Fitting a helical minibinder to a STAS/SEC14 domain protein

This site poses a mixed chemical problem: greasy side chains lie among histidines, charged groups and exposed backbone. A binder has to cover the nonpolar surface while compensating the polar groups for the water they lose. The target is a STAS/SEC14 domain-containing protein from Gammaproteobacteria, and the binder is an 80-residue pair of helices.

Target sequence: MMQSKHIHGDREVFLHEDIITARFIGLFNEHGARRITNEIRECVAQMQGKPFAILIDDLQLSGGTPEAYVVLEEYNQWLNTQKLVAKAMVLTSKAHKAIIDKLSPSRLEQNIQYFIDEDSALDWLRSELNRD

Starting binder: MKKKERKRELRELERLLKKLRKQKKIIEAIKKEIEIRMDQSDDEFDPKWDEIYIILNKLLYYLEKKEKKLEKKFRKLLKQ

Backbone model:
Amino acid sequence: MMQSKHIHGDREVFLHEDIITARFIGLFNEHGARRITNEIRECVAQMQGKPFAILIDDLQLSGGTPEAYVVLEEYNQWLNTQKLVAKAMVLTSKAHKAIIDKLSPSRLEQNIQYFIDEDSALDWLRSELNRD
Amino acid sequence: MKKKERKRELRELERLLKKLRKQKKIIEAIKKEIEIRMDQSDDEFDPKWDEIYIILNKLLYYLEKKEKKLEKKFRKLLKQ
């Protein structure tokens, strides 16, 4: 039985200087997860191999289907081959944190910190990017 | 005849949407209860709640997908 190729989940992704911001909005299926992670890949490509940081805003995230988390783990495997200096997670849901930690073990290699607001996250990312 | 059939179909779609939205609210309430239990736990490794939560996400996704399809059909009939 063929399922419709329906993209579920909304997002905003942009690169400003050396920080990529990605906002996950709503409930994600695999096609929605593919769309946002491909947009992040495009931002990473714009860095031309230079170090960068990522801010992930999950404040409006409802969650993902099991298939969406498979896409996220594949993406995080790839991300670990890139010059990611730091990743700030902006979220308030311990459930969302617990699930992504379990289903994307590749995140354990990443320099991740958790915040409840974007400004604190950005301050930390700037600090990490300027670290010697 | 055509007008009477259209009114019946609109009422049927309205009933289906109402029932579907009630089902969504029940799933959302269960997800919220799981979130509360996970937030209160010192042990982040409770795999049963993780698995149930993700299954509920899949069910909610199917309900949201069907809701959008029914809403589109409803709007289309109103335009006729």

All structures and binding outcomes here are computed rather than measured. Swaps are always in the binder, and each set is made on the working design, the best one so far.

Design 1. Problem: Asp39 in the binder's first helix touches target Lys94. In its second helix, Ile54 sits against target Pro66, Ile99 and Leu103, and Lys65 meets target His6. Is Asp39Ser/Ile54Ala/Lys65Phe predicted to bind more strongly than the start, or more weakly? Solution: Far more weakly, with no reliable bound arrangement. Alanine may leave the hydrophobic patch underfilled, though any of the swaps could contribute.

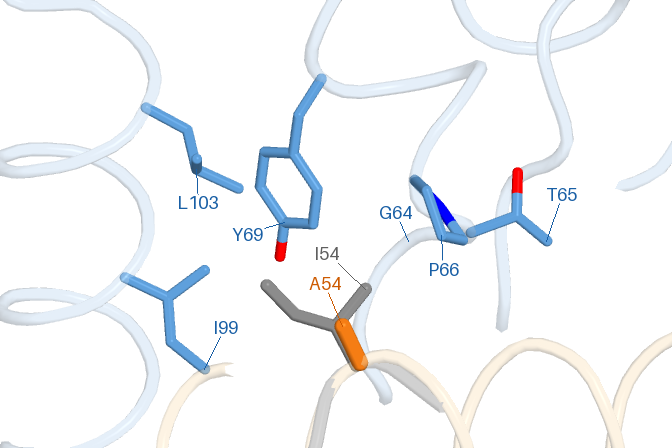
Ile54Ala laid onto the starting pose near target Pro66, Ile99 and Leu103, with the old side chain gray, the new one orange and target residues blue. Here and below, any dashes link polar atoms that lie close in one sampled model; the discussion ignores those that don't recur across predictions.

Design 2. Problem: Binder Lys31 hydrogen-bonds to the backbone of target Ser62, Asp50 touches target Ile99 and pairs with Lys102, and binder Ile54 covers the hydrophobic patch. Rank Lys31His/Asp50Tyr/Ile54Gln against the working design: which binds more strongly? Solution: The working design, by a wide predicted margin. The variant cannot be placed with confidence. Putting a polar amide on a greasy surface while giving up a salt bridge is plausibly costly.

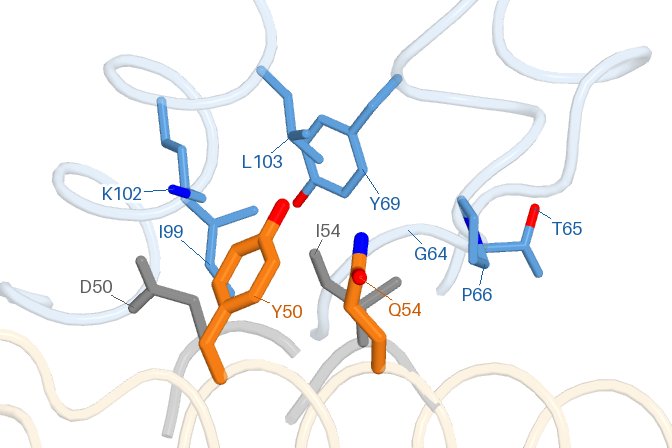
Ile54Gln and Asp50Tyr with target Pro66, Ile99, Lys102 and Leu103.

Design 3. Problem: Binder Glu35 grazes target Ala95 and His96, and Asp39 meets target Lys94. Binder Tyr53 lies against target Ala95, His96 and Ile99, hydrogen-bonding to the histidine. Is Glu35Met/Asp39Gln/Tyr53Met worse at binding? Solution: Yes, it is predicted to be far worse. No trustworthy complex emerges, so losing the aromatic ring or the acid near target Lys94 remains only a possible cause.

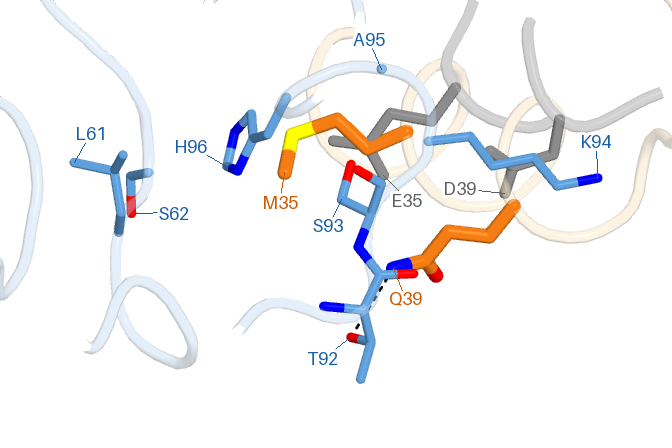
Asp39Gln and Glu35Met beside target Lys94, Ala95 and His96.

Design 4. Problem: Along the second helix, Lys58 touches target Pro66 and pairs with Glu67. Binder Tyr61 covers target His8, Asn29 and Thr65, hydrogen-bonding to Asn29, and Lys68 skims target His8. Would Lys58Met/Tyr61Asp/Lys68Val disrupt binding? Solution: Yes, predicted binding is severely disrupted. Without a dependable pose, contacts cannot say why.

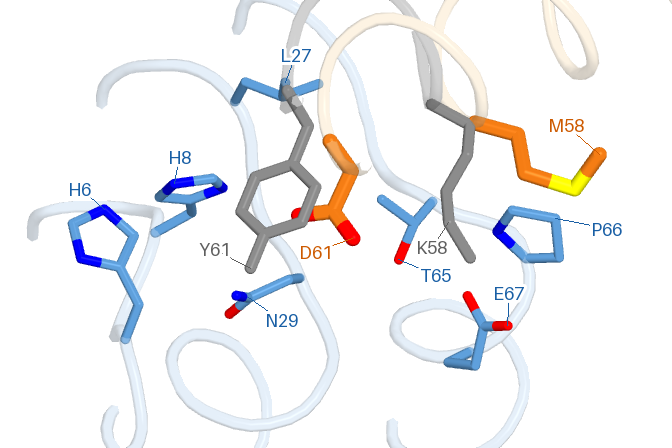
Tyr61Asp and Lys58Met near target His8, Asn29, Pro66 and Glu67.

Design 5. Problem: Binder Ile54 rests on target Pro66, Ile99 and Leu103, while the binder's loop residue Phe45 and second-helix Lys69 make no lasting contact. Which better describes Phe45Val/Ile54Leu/Lys69Asp, stronger or weaker? Solution: Stronger in the prediction, and all three swaps carry forward. Leu54 meets target Tyr69 and Leu103, and binder Glu35 settles against target Ala95. Val45 and Asp69 have no steady partners, so leucine's different branching is a reasonable explanation, although it is not tested alone.

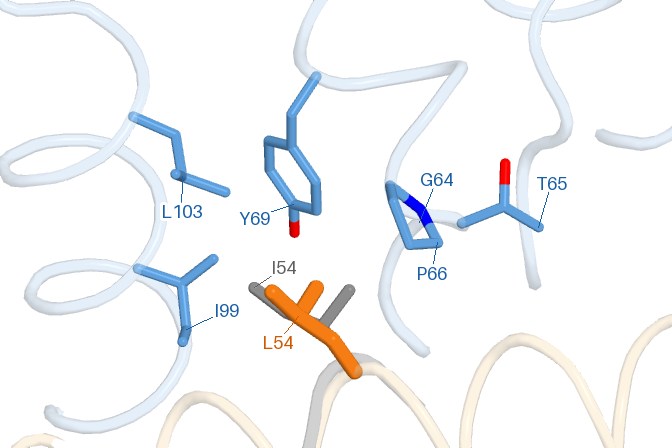
Ile54Leu among target Pro66, Tyr69, Ile99 and Leu103.

Design 6. Problem: Binder Lys58 pairs with target Glu67, Tyr61 hydrogen-bonds to target Asn29, and Glu64 bonds to target His8 and touches Leu27. Which ranks higher, Lys58Met/Tyr61Asp/Glu64Phe or the working design? Solution: Neither; predicted binding is about equal, and the swaps are set aside. Met58 touches target Pro66, Asp61 hydrogen-bonds to target His8 and Asn29, and Phe64 spreads over target His6, Ile7 and His8. These gains may be offset by the lost salt bridge, reduced packing elsewhere and Asp61's proximity to negatively charged target Glu30.

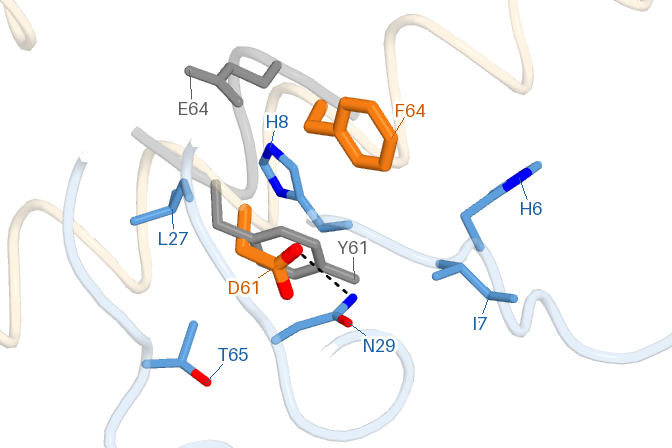
Tyr61Asp and Glu64Phe with target His6, Ile7, His8 and Asn29.

Design 7. Problem: Binder Lys31 bonds to the target's Ser62 backbone, Leu54 touches target Tyr69 and Leu103, and Lys68 lies against target His8. Does Lys31Gln/Leu54Met/Lys68Val bind worse? Solution: Yes, far worse as modelled. Met54 adds target Pro66 and Ile99 to its neighbors, but Gln31 and Val68 disengage, and binder Leu60 and Glu64 leave target Leu27. Broader contact at one position apparently cannot cover losses such as the backbone hydrogen bond.

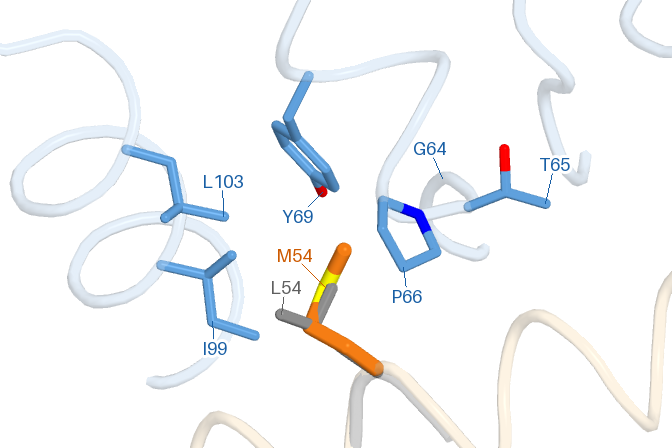
Leu54Met among target Pro66, Tyr69, Ile99 and Leu103.

Design 8. Problem: In the first helix, Lys24 and Ala29 have no steady partners, while Glu35 touches target Ala95. Would Lys24Tyr/Ala29Lys/Glu35Leu disrupt binding? Solution: Yes, predicted binding weakens. Leu35 only brushes target Ala95, and binder Leu60 leaves target Leu27, although Tyr53 gains a bond to the target's Ser62 backbone. Tyr24 and Lys29 stay off the interface, and the contacts offer no clear cause.

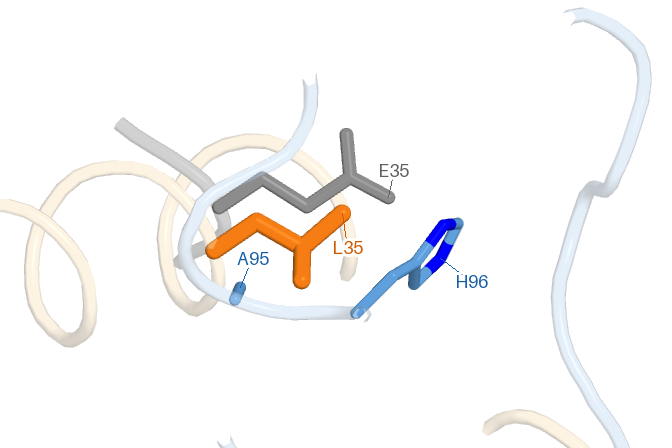
Glu35Leu beside target Ala95 and His96.

Design 9. Problem: Binder Glu35 touches target Ala95, while Asp50 and Lys58 form salt bridges with target Lys102 and Glu67, respectively. Is Glu35Leu/Asp50Ile/Lys58Met a stronger binder or a weaker one? Solution: A stronger one by prediction, and it becomes the working design. Leu35 contacts target Ala95 and His96, Ile50 meets target Lys102 and Leu103, and Met58 lies on target Thr65 and Pro66. Binder Tyr53 also bonds to the target's Ser62 backbone. Charges are expensive to pull out of water, so nonpolar packing may together be worth more than the two salt bridges.

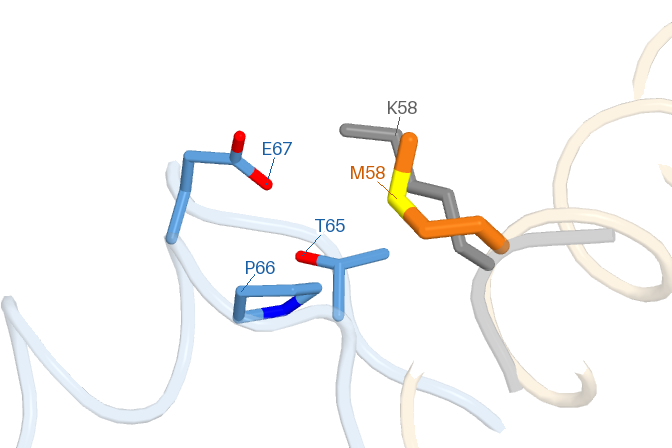
Lys58Met beside target Thr65, Pro66 and Glu67.

Design 10. Problem: Binder Asp39 hydrogen-bonds to the backbone of target Lys94 and Ala95, Glu64 bonds to target His8, and binder Gln23 has no regular partner. Rank Gln23Ser/Asp39Asn/Glu64Tyr against the working design: which is stronger? Solution: The working design is predicted to be far stronger. Ser23 stays free, and Tyr64 touches target His8 without the hydrogen bond. Asn39 still bonds to both backbone sites and adds target Ser93. The missing charge may matter, since aspartate suits the exposed backbone NH groups where a target helix begins.

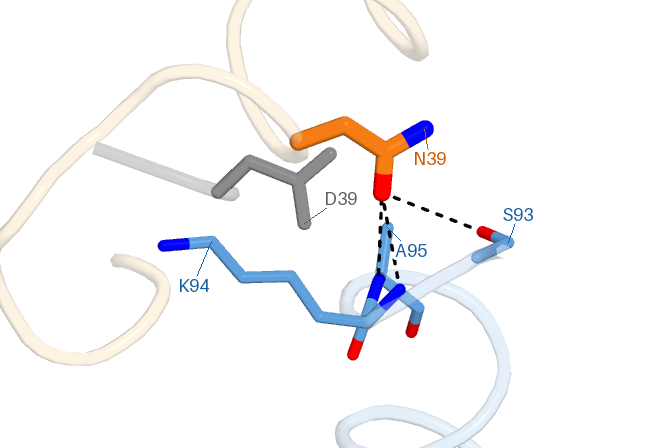
Asp39Asn with target Ser93, Lys94 and Ala95.

Design 11. Problem: Asp42 in the binder's loop grazes target Lys94, Tyr61 covers target His6, His8, Asn29 and Thr65, and Glu64 bonds to target His8. Is Asp42Ala/Tyr61Asp/Glu64Phe worse at binding? Solution: No, it is predicted to be better, and all three swaps are kept. Asp61 and Phe64 repeat their contacts from design 6. Ala42 hardly reaches target Lys94, but binder Asp43 gains a backbone hydrogen bond to that lysine and Val45 rests against it. The loop may sit better, though the background has also changed since design 6, so alanine cannot take sole credit.

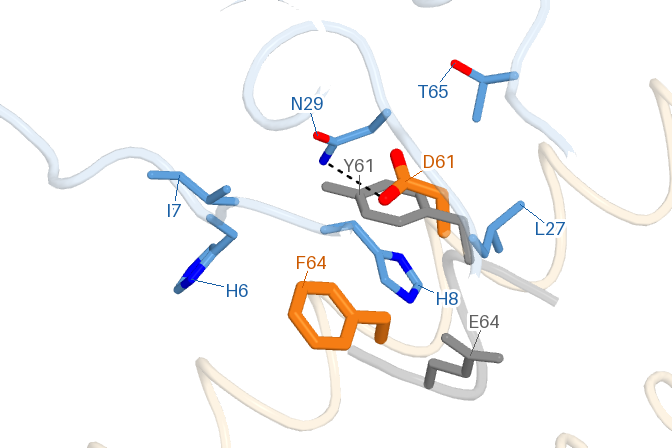
Tyr61Asp and Glu64Phe near target His6, His8, Asn29 and Thr65.

Design 12. Problem: The binder's loop residue Asp46 and second-helix Glu51 and Lys72 make no lasting target contact. Would Asp46Ser/Glu51Asp/Lys72Asn disrupt binding? Solution: No, modelled binding looks undisturbed, and the working design stays. Asp51 forms a salt bridge with target Lys102, and Asn72 skims target His6. A peripheral ion pair probably gains little over contact with water.

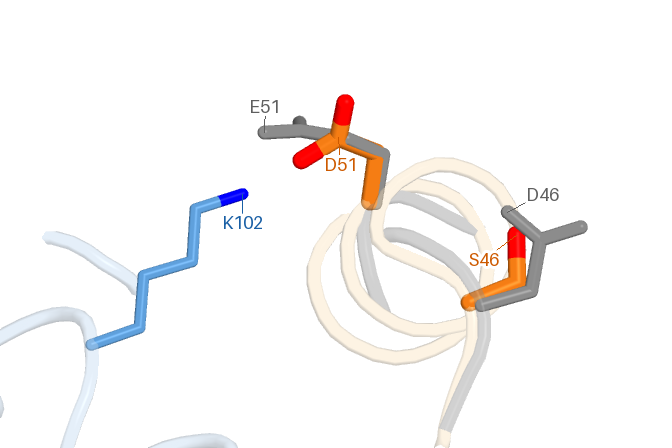
Glu51Asp and Asp46Ser with target Lys102.

Design 13. Problem: Binder Tyr53 lies on target His96 and Ile99 and hydrogen-bonds to His96 and the Ser62 backbone. Binder Lys2 and Arg37 are off the interface. Which describes Lys2Thr/Arg37Tyr/Tyr53Phe, stronger or weaker? Solution: Neither; it is expected to bind equivalently and is not adopted. Thr2 and Tyr37 remain uninvolved. Phe53 keeps the packing without the hydrogen bonds, suggesting that the ring matters more than the hydroxyl.

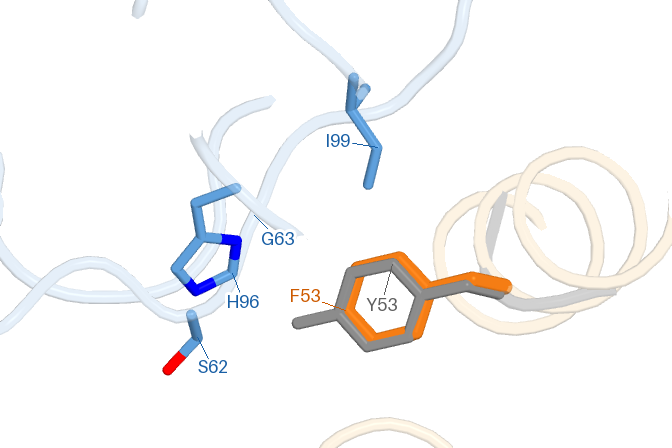
Tyr53Phe with target Ser62, His96 and Ile99.

Design 14. Problem: Binder Phe64 covers target His6, Ile7 and His8, Lys68 touches target His6, and the binder's own Glu67 has no steady partner. Which binds more strongly, Phe64Tyr/Glu67Gln/Lys68Val or the working design? Solution: Neither in the prediction, so nothing carries forward. Tyr64 rests on target His8 and bonds to the Ile7 backbone, Val68 still touches target His6, and Gln67 stays free. This edge seems accommodating, which shifts suspicion in design 10 toward Asp39Asn.

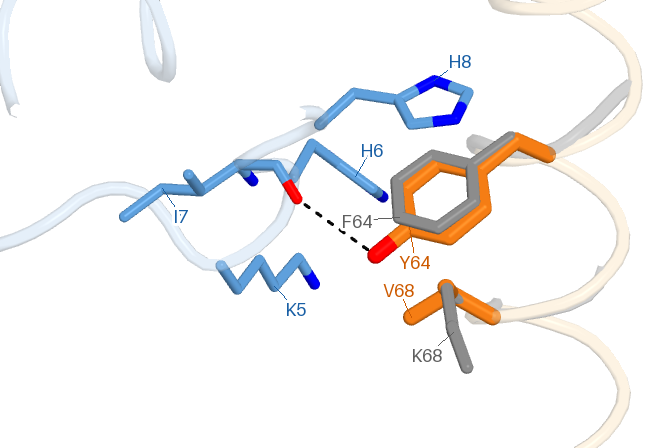
Phe64Tyr and Lys68Val along target His6, Ile7 and His8.

Design 15. Problem: Binder Asp43 bonds through its backbone to target Lys94, Phe64 spans target His6 to His8, and Asp69 now hydrogen-bonds to target His6. Is Asp43Glu/Phe64Met/Asp69Asn worse at binding? Solution: No, predicted binding is comparable, and the working design stands. Glu43 and Asn69 preserve the hydrogen bonds, while Met64 retains target His8, which may be enough.

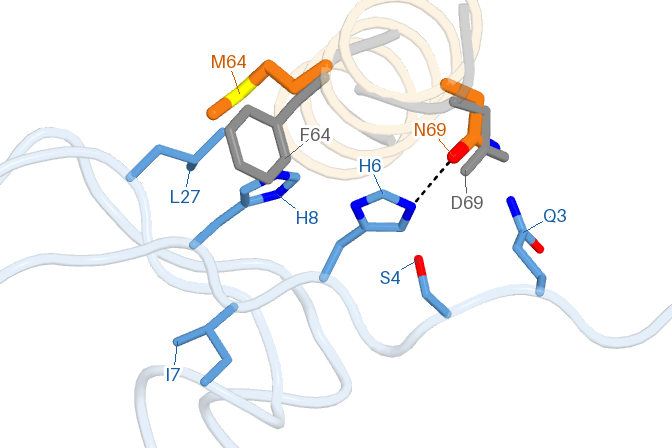
Phe64Met and Asp69Asn near target His6, Ile7 and His8.

Design 16. Problem: Binder Val45 touches target Lys94 and Ala98, Lys65 meets target His6, and binder Lys72 is unengaged. Would Val45Ile/Lys65Leu/Lys72Arg disrupt binding? Solution: No, computed binding is about the same, and the swaps are left behind. Ile45 contacts target Lys94 and Ala95, Leu65 keeps target His6, and Arg72 finds no partner. Similar carbon surfaces seem to do similar jobs here.

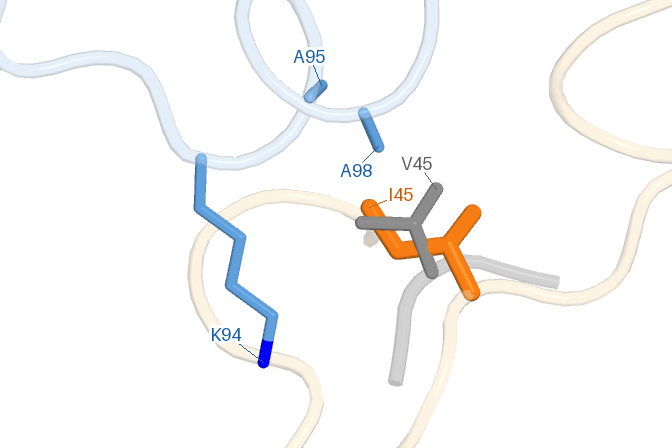
Val45Ile beside target Lys94, Ala95 and Ala98.

Design 17. Problem: Binder Asn57 nestles against target Leu27 and Gly64, hydrogen-bonding to the glycine's backbone. Leu35 touches target His96, and Phe64 covers target His6 to His8. Is Leu35Val/Asn57Gln/Phe64Tyr stronger or weaker? Solution: Far weaker by prediction, so it is dropped. Gln57 bonds to the target's Ser62 backbone instead, Val35 makes only glancing contact, and binder Asp61 loses its bond to target Asn29. Tyr64, tolerated earlier, still touches target His8, so the longer amide or the smaller valine is the likelier cause.

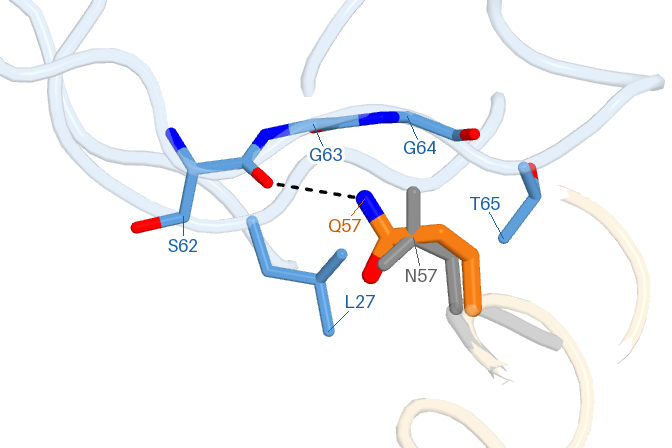
Asn57Gln with target Leu27, Ser62, Gly63 and Gly64.

The best overall is design 11, which has a confidently modelled interface and is predicted to bind far better than the start. It carries Glu35Leu/Asp42Ala/Phe45Val/Asp50Ile/Ile54Leu/Lys58Met/Tyr61Asp/Glu64Phe/Lys69Asp.

Final binder: MKKKERKRELRELERLLKKLRKQKKIIEAIKKEILIRMDQSADEVDPKWIEIYLILNMLLDYLFKKEKDLEKKFRKLLKQ

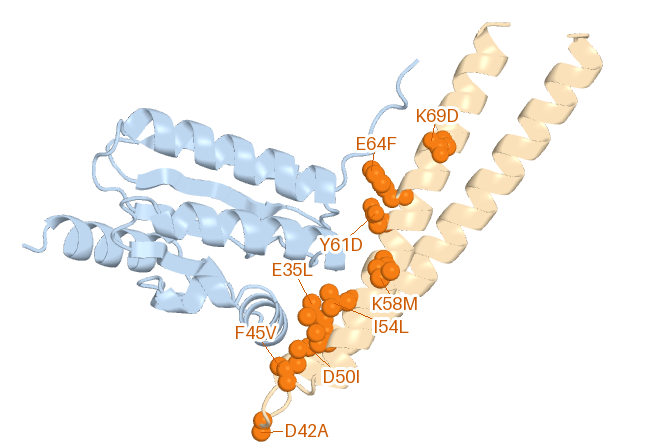
The whole final complex, with the target pale blue, the binder pale orange and side chains that differ from the start as orange spheres.

The predictions favor a nonpolar center on the binder's second helix: Ile50 against target Ala98 and Ile99, an aromatic ring at 53 against target His96 and Ile99, Leu54 against target Pro66 and Tyr69, and Met58 on target Pro66. From the first helix, Leu35 and Met38 cover target His96 and Ala95.

They also favor well-fitted polar groups facing the target's backbone: binder Lys31 at target Ser62, a negatively charged Asp39 at target Lys94 and Ala95, and the short amide of Asn57 at target Gly64. Binder position 61 can reach target Asn29 with tyrosine or aspartate, though aspartate fares well only alongside a large uncharged residue at 64, where phenylalanine, tyrosine or methionine covers target His8.

Because swaps come in groups, the cautions are inferences. The predictions lean against replacing Leu54 with a small, polar or more flexible side chain, removing the ring at 53, neutralizing Asp39, shortening Lys31 or lengthening Asn57, and they show little reward for an extra salt bridge at the rim.